# Mutating a nanobody against a Cytophagales FabA/FabZ dehydratase

The binding site had a single proline, at the end of a loop where charged side chains gave way to a leucine-rich β-sheet surface. It belonged to the target, a FabA/FabZ β-hydroxyacyl-(acyl-carrier-protein) dehydratase from Cytophagales, and the binder was a 126-residue nanobody. All structures and binding effects described here came from computation rather than measurement.

Target sequence: MLKDKLYTLNTLEKTEEGAYKALVLLDSSSPIFNGHFPGQPVLPGVCLLEMVKEILGQIRKKPCRLMSAAHMKFLKVVDPRAEPALLFEISLVESEAELKIVASSYLGDGSVNFKLKANFAC

Starting nanobody: EVQLVESGGGLVQAGDSLRLSCTASGRALGRLAMAWFRQAPGKEREFVSVIRLSDGRTDYADSVRGRFSISADSAKNTVYLQMNSLKPEDTAVYYCAVQALEYDEDLGRIVLRNHWGQGTQVTVSS

In silico complex, binder last:
Amino acid sequence: MLKDKLYTLNTLEKTEEGAYKALVLLDSSSPIFNGHFPGQPVLPGVCLLEMVKEILGQIRKKPCRLMSAAHMKFLKVVDPRAEPALLFEISLVESEAELKIVASSYLGDGSVNFKLKANFAC
Amino acid sequence: EVQLVESGGGLVQAGDSLRLSCTASGRALGRLAMAWFRQAPGKEREFVSVIRLSDGRTDYADSVRGRFSISADSAKNTVYLQMNSLKPEDTAVYYCAVQALEYDEDLGRIVLRNHWGQGTQVTVSS
């Protein structure tokens, strides 16, 4: 569980049926950053996937498990001190007891750092 | 649009203190974090310090930790950088930055944006 250890979920908003925005504030002091590039902290890509899983758990009000990932792209390295917030946009459709999701996260410079197309079981 | 104005730069001697301020103005849905960066001649811009505005948590580059202190006055939309025990290697243009949540009318959605100030010169002589 990374919530409240690596990041704070600042807001979670439903924008339309099956569409959500999540504002995440990164904690640059988290020990997770200490082991990855001393002096130049980098948010690990696996943490981005875990954040999406935890956000889905908030949406569904129960734990979620990754079943499959059709696409997972890490497009830009994130320094949590330079980009202390991430904005996630998540679309989801429930099908046969799974959630099909498309997620992107955005940096304050306007770029997309992470894209995910995956199925979760909640 | 958010705008940032830095002030407080100047010429000082090694060992002196200096306090920078940065005032944010303009419309945003929320200001999430404010930071200081610096750029010395011939070098790339580097991170100095950040403060998360929701809870006041701070972080610092290793080169300034223990000497510099960042603080915020939310009532004035202002962030400060107290710089103590200044060294000649602290000489740089110091830039204020803010990361804010904004509504983009062209895209029709809420976006995350970084804004930068014009910079203020700090020169530390030996």
């Amino acid at each position: 569980m990374l919530k409240d250890k690596l990041y704070t979920l600042n807001t979670l908003e439903k924008t339309e049926e099956g569409a959500y925005k999540a504002l995440v504030l990164l904690d640059s002091s988290s020990p997770i950053f200490n082991g990855h590039f001393p002096g130049q902290p980098v948010l690990p890509g696996v943490c981005l996937l875990e954040m999406v899983k935890e956000i889905l758990g908030q949406i569904r009000k129960k734990p979620c498990r990754l079943m499959s990932a059709a696409h997972m792209k890490f497009l830009k390295v994130v320094d949590p001190r330079a980009e202390p917030a991430l904005l996630f946009e998540i679309s989801l459709v429930e099908s046969e007891a799974e959630l099909k999701i498309v997620a992107s996260s955005y940096l304050g410079d306007g770029s997309v750092n992470f894209k995910l197309k995956a199925n979760f079981a909640c | 649009e958010v705008q940032l104005v830095e002030s407080g730069g100047g010429l000082v001697q090694a060992g002196d203190s200096l306090r920078l301020s940065c005032t944010a103005s303009g419309r945003a849905l929320g200001r999430l974090a404010m930071a200081w960066f610096r750029q010395a001649p011939g070098k790339e811009r580097e991170f100095v310090s950040v403060i998360r505005l929701s809870d006041g948590r701070t972080d610092y580059a290793d080169s300034v930790r223990g000497r510099f202190s960042i603080s915020a006055d939310s009532a004035k939309n202002t962030v400060y950088l107290q710089m103590n025990s200044l060294k000649p290697e602290d000489t740089a243009v110091y830039y204020c930055a803010v990361q804010a949540l904004e509504y983009d009318e062209d895209l029709g959605r809420i976006v995350l944006r970084n804004h930068w100030g014009q910079g203020t010169q700090v020169t530390v002589s030996s």

Residues were numbered sequentially along each chain, without an antibody numbering scheme. Mutations were always in the binder, and each design was compared with its parent, the most favourably predicted sequence up to that point.

In the starting model, CDR3 lay across target residues E83 to L87 and G108, and reached K21 and E89. CDR1 met target L23 and P84, while CDR2 and the framework covered target L25, D27 to S29, R81 and A82.

## 1. L32->Y/I110->L

Following L32->Y/I110->L, the target was predicted to be bound less well than by the parent. In CDR1, the tyrosine kept the contact with target L23 and extended to L25. In CDR3, however, L110 lost the backbone hydrogen bond that I110 had made to target K21, and binder L101 left target L23. These losses may have outweighed the larger ring's added reach.

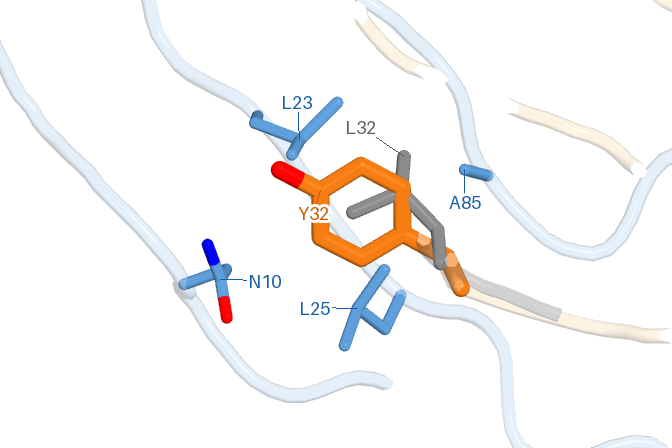
L32->Y near target L23 and L25, with the old side chain in gray, the new one in orange and target residues in blue. Dashes in these pictures mark polar contacts in a single prediction; the description keeps to bonds found in a majority of the models.

## 2. R52->K/L112->R

With R52->K/L112->R applied, predicted binding was greatly reduced, and no reliable complex emerged. R52 in CDR2 had rested on target L25, and L112 in CDR3 on target A85, L86, L87, L107 and G108. Placing a charge on that largely nonpolar patch was the likelier cause, although the mutations were not separated.

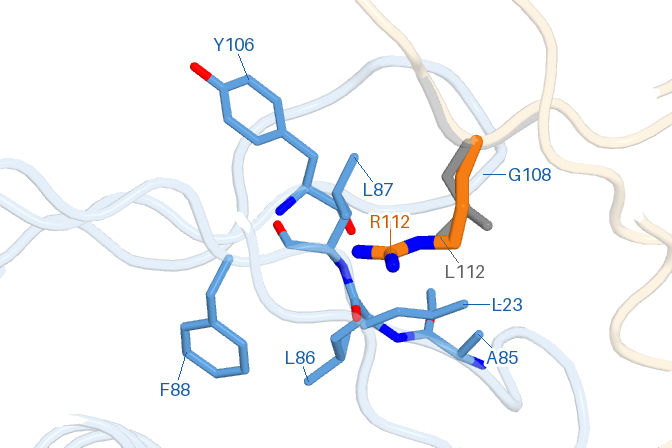
L112->R superimposed on the parent's pose, near target A85, L86, L87 and G108.

## 3. A100->G/R109->E/R113->Y/N114->E

CDR3 was changed by A100->G/R109->E/R113->Y/N114->E, and the predicted result was severe impairment, with no dependable binding mode. Binder R109 had formed a salt bridge with target E89, and N114 a hydrogen bond with target E83. Each new glutamate would therefore have faced another acid, suggesting repulsion. Binder A100 and R113 had made little or no contact.

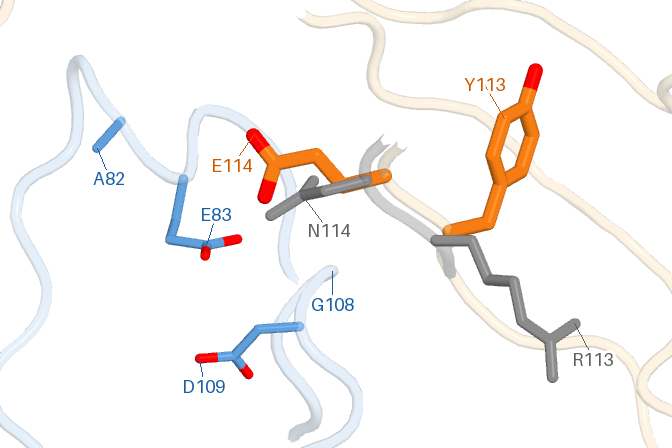
N114->E/R113->Y overlaid on the parent's pose, beside target E83, G108 and D109.

## 4. R57->S/R109->Y

R57->S/R109->Y, when compared with the parent, produced far looser predicted binding and an uncertain placement. R57 in CDR2 had paired with target D27 and hydrogen-bonded to S29, while binder R109 had paired with target E89. Neither neutral replacement could form a salt bridge, but the cost could not be divided between them.

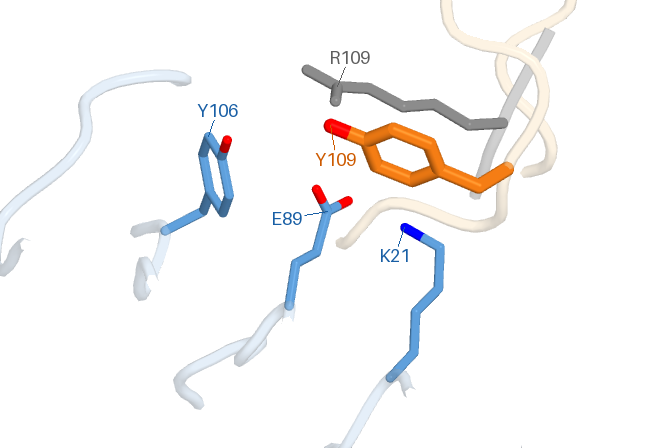
R109->Y placed on the parent's pose, near target K21, E89 and Y106.

## 5. A100->G/R109->S

Under A100->G/R109->S, the modelled interaction was strongly disfavoured, and no convincing complex was found. Serine gave up the salt bridge to target E89. Binder A100 had no steady contact to lose, but glycine may have made CDR3 too flexible to hold its shape.

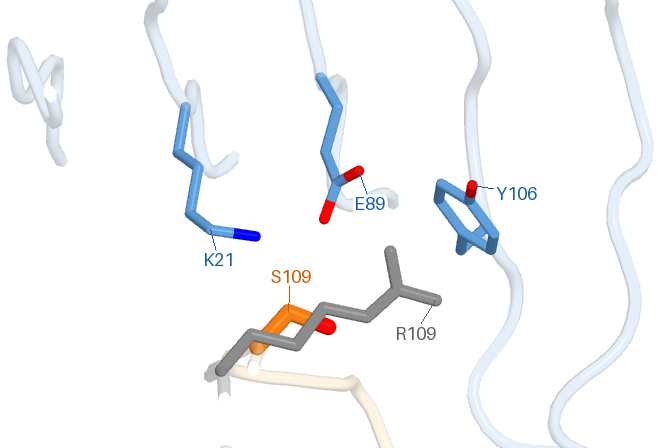
R109->S superimposed on the parent's pose, near target K21 and E89.

## 6. Q99->F/N114->R

Following Q99->F/N114->R, the target was predicted to be bound far better than by the parent. Binder Q99 had hydrogen-bonded to target E83 and the A85 backbone. F99 gave up those bonds and lay against target P84 and G108, whose compact surfaces suit an aromatic ring. Binder R114 replaced asparagine's hydrogen bond to E83 with a salt bridge, kept the backbone pairing with G108 and also reached target D109.

Elsewhere, binder F47 gained contact with target A82, V50 with P84, and Y60 a backbone hydrogen bond to R81. Nonpolar packing and charge pairing plausibly worked together, and this design became the parent.

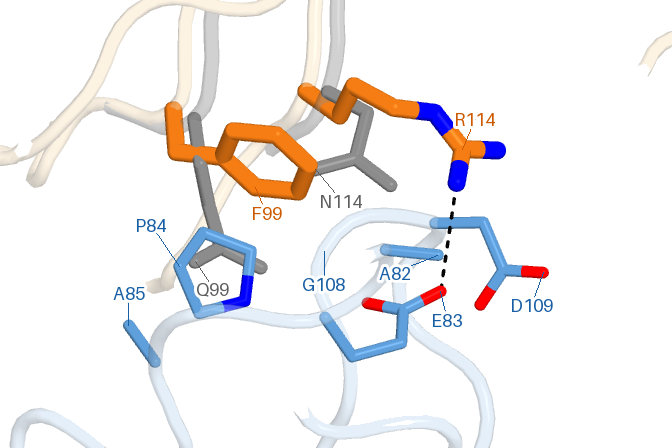
Q99->F/N114->R beside target E83, P84, G108 and D109.

## 7. L32->G/R109->N

With L32->G/R109->N applied, predicted binding was roughly maintained. Glycine lost leucine's contact with target L23 and only grazed L25, while N109 exchanged the salt bridge to target E89 for a hydrogen bond to K21. Binder Y60 lost its bond to target R81, but binder D59 gained a salt bridge there, and R31 and R52 formed hydrogen bonds to target N10 and L25. The E89 bridge thus appeared dispensable in this setting. The parent was retained.

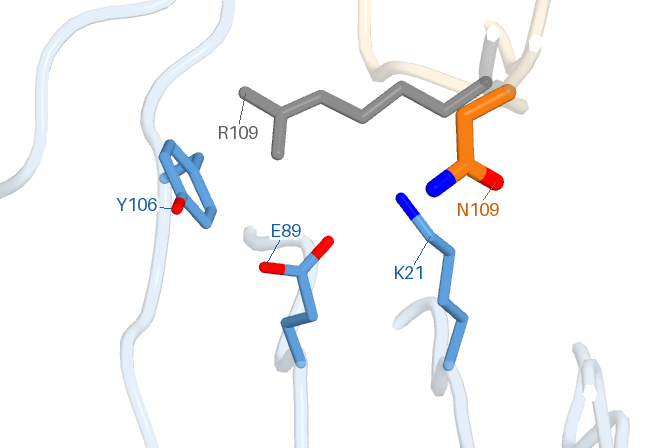
R109->N near target K21, E89 and Y106.

## 8. F99->Q/A100->G/R109->T/R114->N

The binder was changed by F99->Q/A100->G/R109->T/R114->N, and severe impairment was predicted, without a trustworthy pose. The reversions removed the ring on target P84 and the salt bridge to E83, and threonine removed the bridge to E89. In effect this was design 5 with threonine in place of serine, again carrying the potentially destabilising G100.

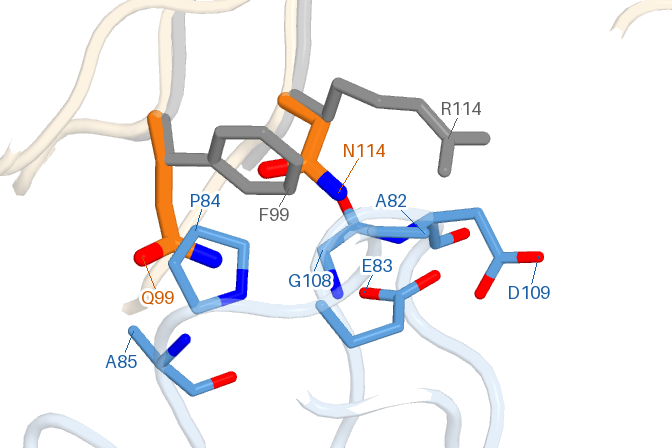
F99->Q/R114->N overlaid on the parent's pose, near target E83, P84 and G108.

## 9. V50->D/R52->I/S54->F/F99->I

V50->D/R52->I/S54->F/F99->I produced much looser predicted binding than the parent, and the binder could not be placed reliably. Binder V50 and F99 had both touched target P84, which would now have met a carboxylate and a branched side chain with no flat face. This offered a possible explanation, but the CDR2 mutations at 52 and 54, beside target L25, may also have contributed.

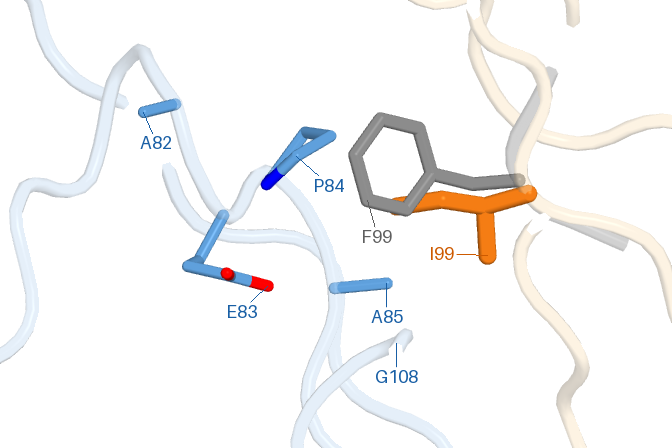
F99->I placed on the parent's pose, near target P84 and G108.

## 10. L107->T/R113->Y

Under L107->T/R113->Y, interaction with the target was predicted to be disfavoured. Binder position 107 had no steady contact before or after, and both residues at 113 merely brushed target G108. The contacts did not explain this result.

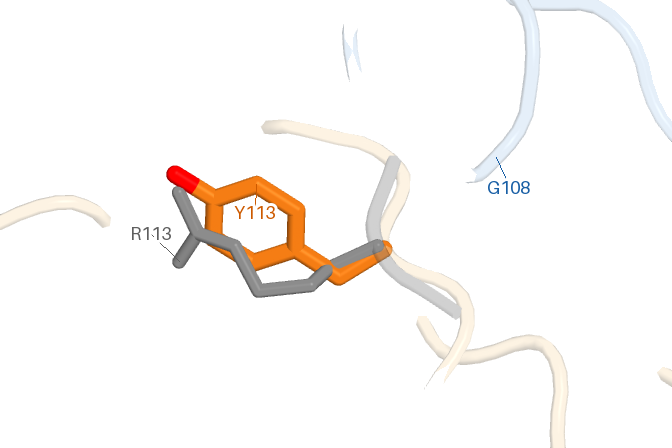
R113->Y next to target G108.

## 11. L112->I/R114->N

Following L112->I/R114->N, the target was predicted to be bound far worse, with no credible arrangement of the complex. Asparagine gave up the salt bridge to target E83. Isoleucine, though as nonpolar as leucine, branches nearer the backbone and may have fitted poorly against target A85 to L87 and G108.

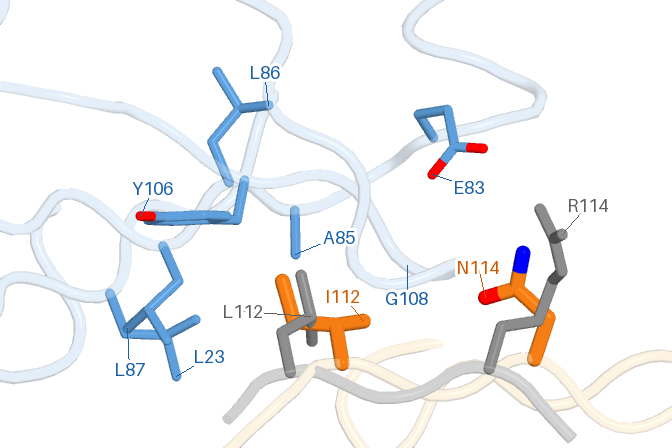
L112->I/R114->N near target E83, A85, L87 and G108.

## 12. F99->N/I110->L

With F99->N/I110->L applied, predicted binding was sharply reduced. The smaller, polar N99 still touched target P84 but no longer reached G108. As in design 1, binder L110 lost the backbone hydrogen bond to target K21, suggesting that β-branched isoleucine helped to position this stretch of CDR3. A new bond from binder R114 to the target A82 backbone evidently did not compensate.

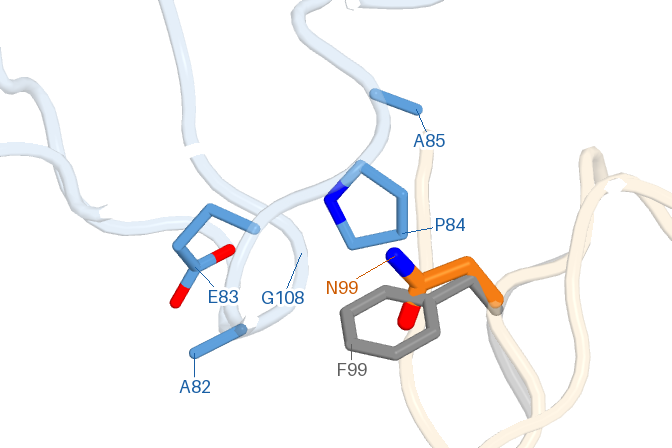
F99->N near target E83, P84 and G108.

## 13. V50->M/R109->Y/I110->Y/L112->Y

The binder was changed by V50->M/R109->Y/I110->Y/L112->Y, and impairment was predicted. M50 stayed on target P84. Y109 traded the E89 salt bridge for contact with target K21, while Y110 met target E13 but lost the backbone bond to K21. Y112 gained target L23 and L107 but left L86, and binder F99 lost target G108. The added bulk may have displaced CDR3.

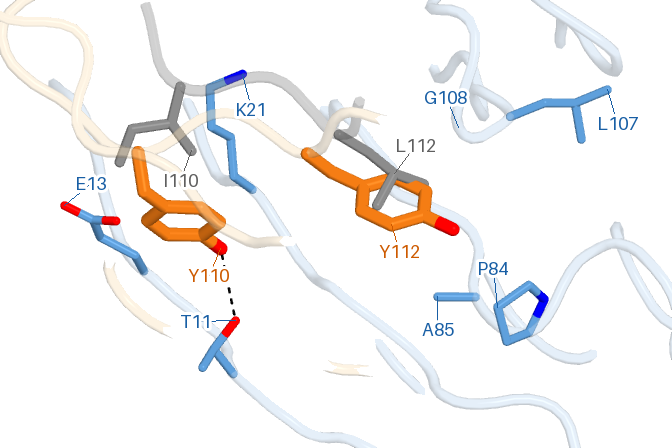
L112->Y/I110->Y among target E13, K21, A85, L107 and G108.

## 14. L32->I/L101->M

L32->I/L101->M, when compared with the parent, produced tighter predicted binding. I32 in CDR1 kept target L23 but lost L25, whereas M101 in CDR3 kept L23 and added target L87. The longer, flexible methionine plausibly covered more of the leucine surface, although its effect was not isolated. This design became the parent.

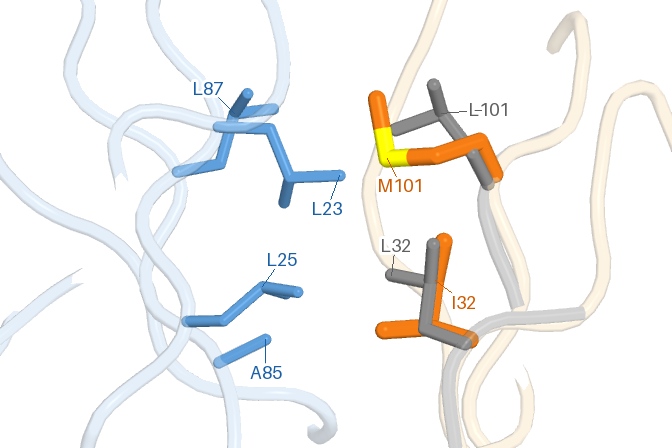
L32->I/L101->M against target L23, L25 and L87.

## 15. R52->M/F99->E/I110->A/R113->K

Under R52->M/F99->E/I110->A/R113->K, the computed interaction was heavily disfavoured, and the pose remained unresolved. Glutamate replaced the ring on target P84 and G108, probably bringing a negative charge close to target E83. The binder also lost the arginine lying on target L25 and the isoleucine bonded to K21, so no single cause could be assigned.

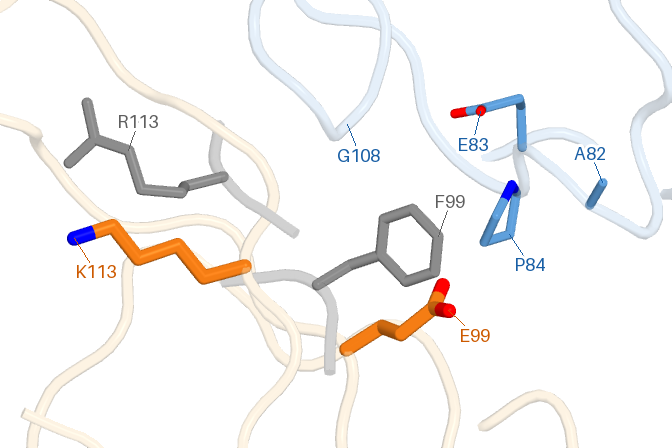
F99->E/R113->K superimposed on the parent's pose, near target E83, P84 and G108.

## 16. I32->L/M101->L/L107->R/R109->T

Following I32->L/M101->L/L107->R/R109->T, the target was predicted to be bound better than by the parent. The restored L32 regained target L25, and L101 gave up target L87. Binder R109 had paired with target E89 but also lay near the like-charged K21. T109 instead rested against that lysine, while binder I110 gained contact with target E13 and K21, and V50 with R81.

The design differed from design 6 only at binder positions 107 and 109, which pointed to that pair as the source of the gain. Closer packing around target K21 may have helped, but relief of repulsion was a doubtful explanation, because the new R107 also lay near it. These mutations were kept.

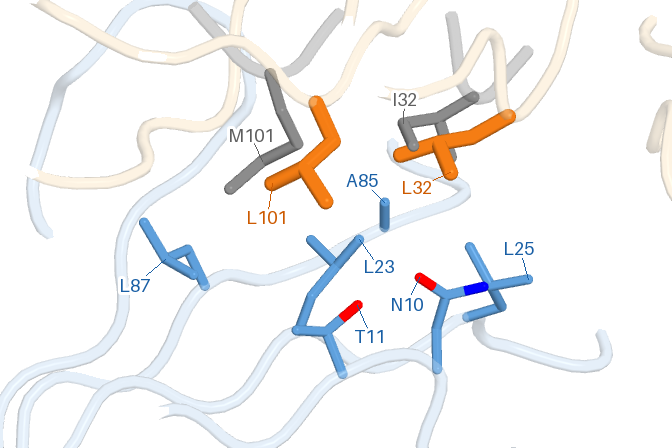
I32->L/M101->L beside target L23, L25 and L87.

## The final design and the preferences of the site

Design 16 was the best overall, with a confidently modelled interface and far better predicted binding than the starting nanobody. Its net mutations were Q99->F/L107->R/R109->T/N114->R.

Final sequence: EVQLVESGGGLVQAGDSLRLSCTASGRALGRLAMAWFRQAPGKEREFVSVIRLSDGRTDYADSVRGRFSISADSAKNTVYLQMNSLKPEDTAVYYCAVFALEYDEDRGTIVLRRHWGQGTQVTVSS

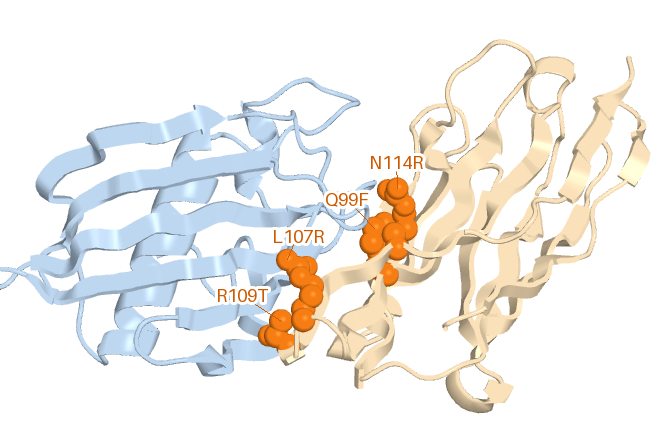
The final complex, with the target in pale blue, the binder in pale orange and side chains differing from the start as orange spheres.

Because mutations always came in groups, preferences at single positions remained inferences. The predictions favoured an aromatic ring at binder position 99, against target P84 and G108, together with arginine at 114 to pair with target E83. They also favoured leucine at 112 on target A85 to L87, and aliphatic side chains at 32 and 101 on target L23. Near target K21, they favoured isoleucine at 110, with its backbone hydrogen bond, and accepted a small polar residue at 109 once F99 and R114 were present.

Every improved design retained binder R52 on target L25, R57 opposite target D27, V50 beside P84, and alanine at 100. The predictions disfavoured designs that put acids near target E83 or E89, charges on the nonpolar surface around P84 to L87, several bulky rings along CDR3, or glycine at binder position 100.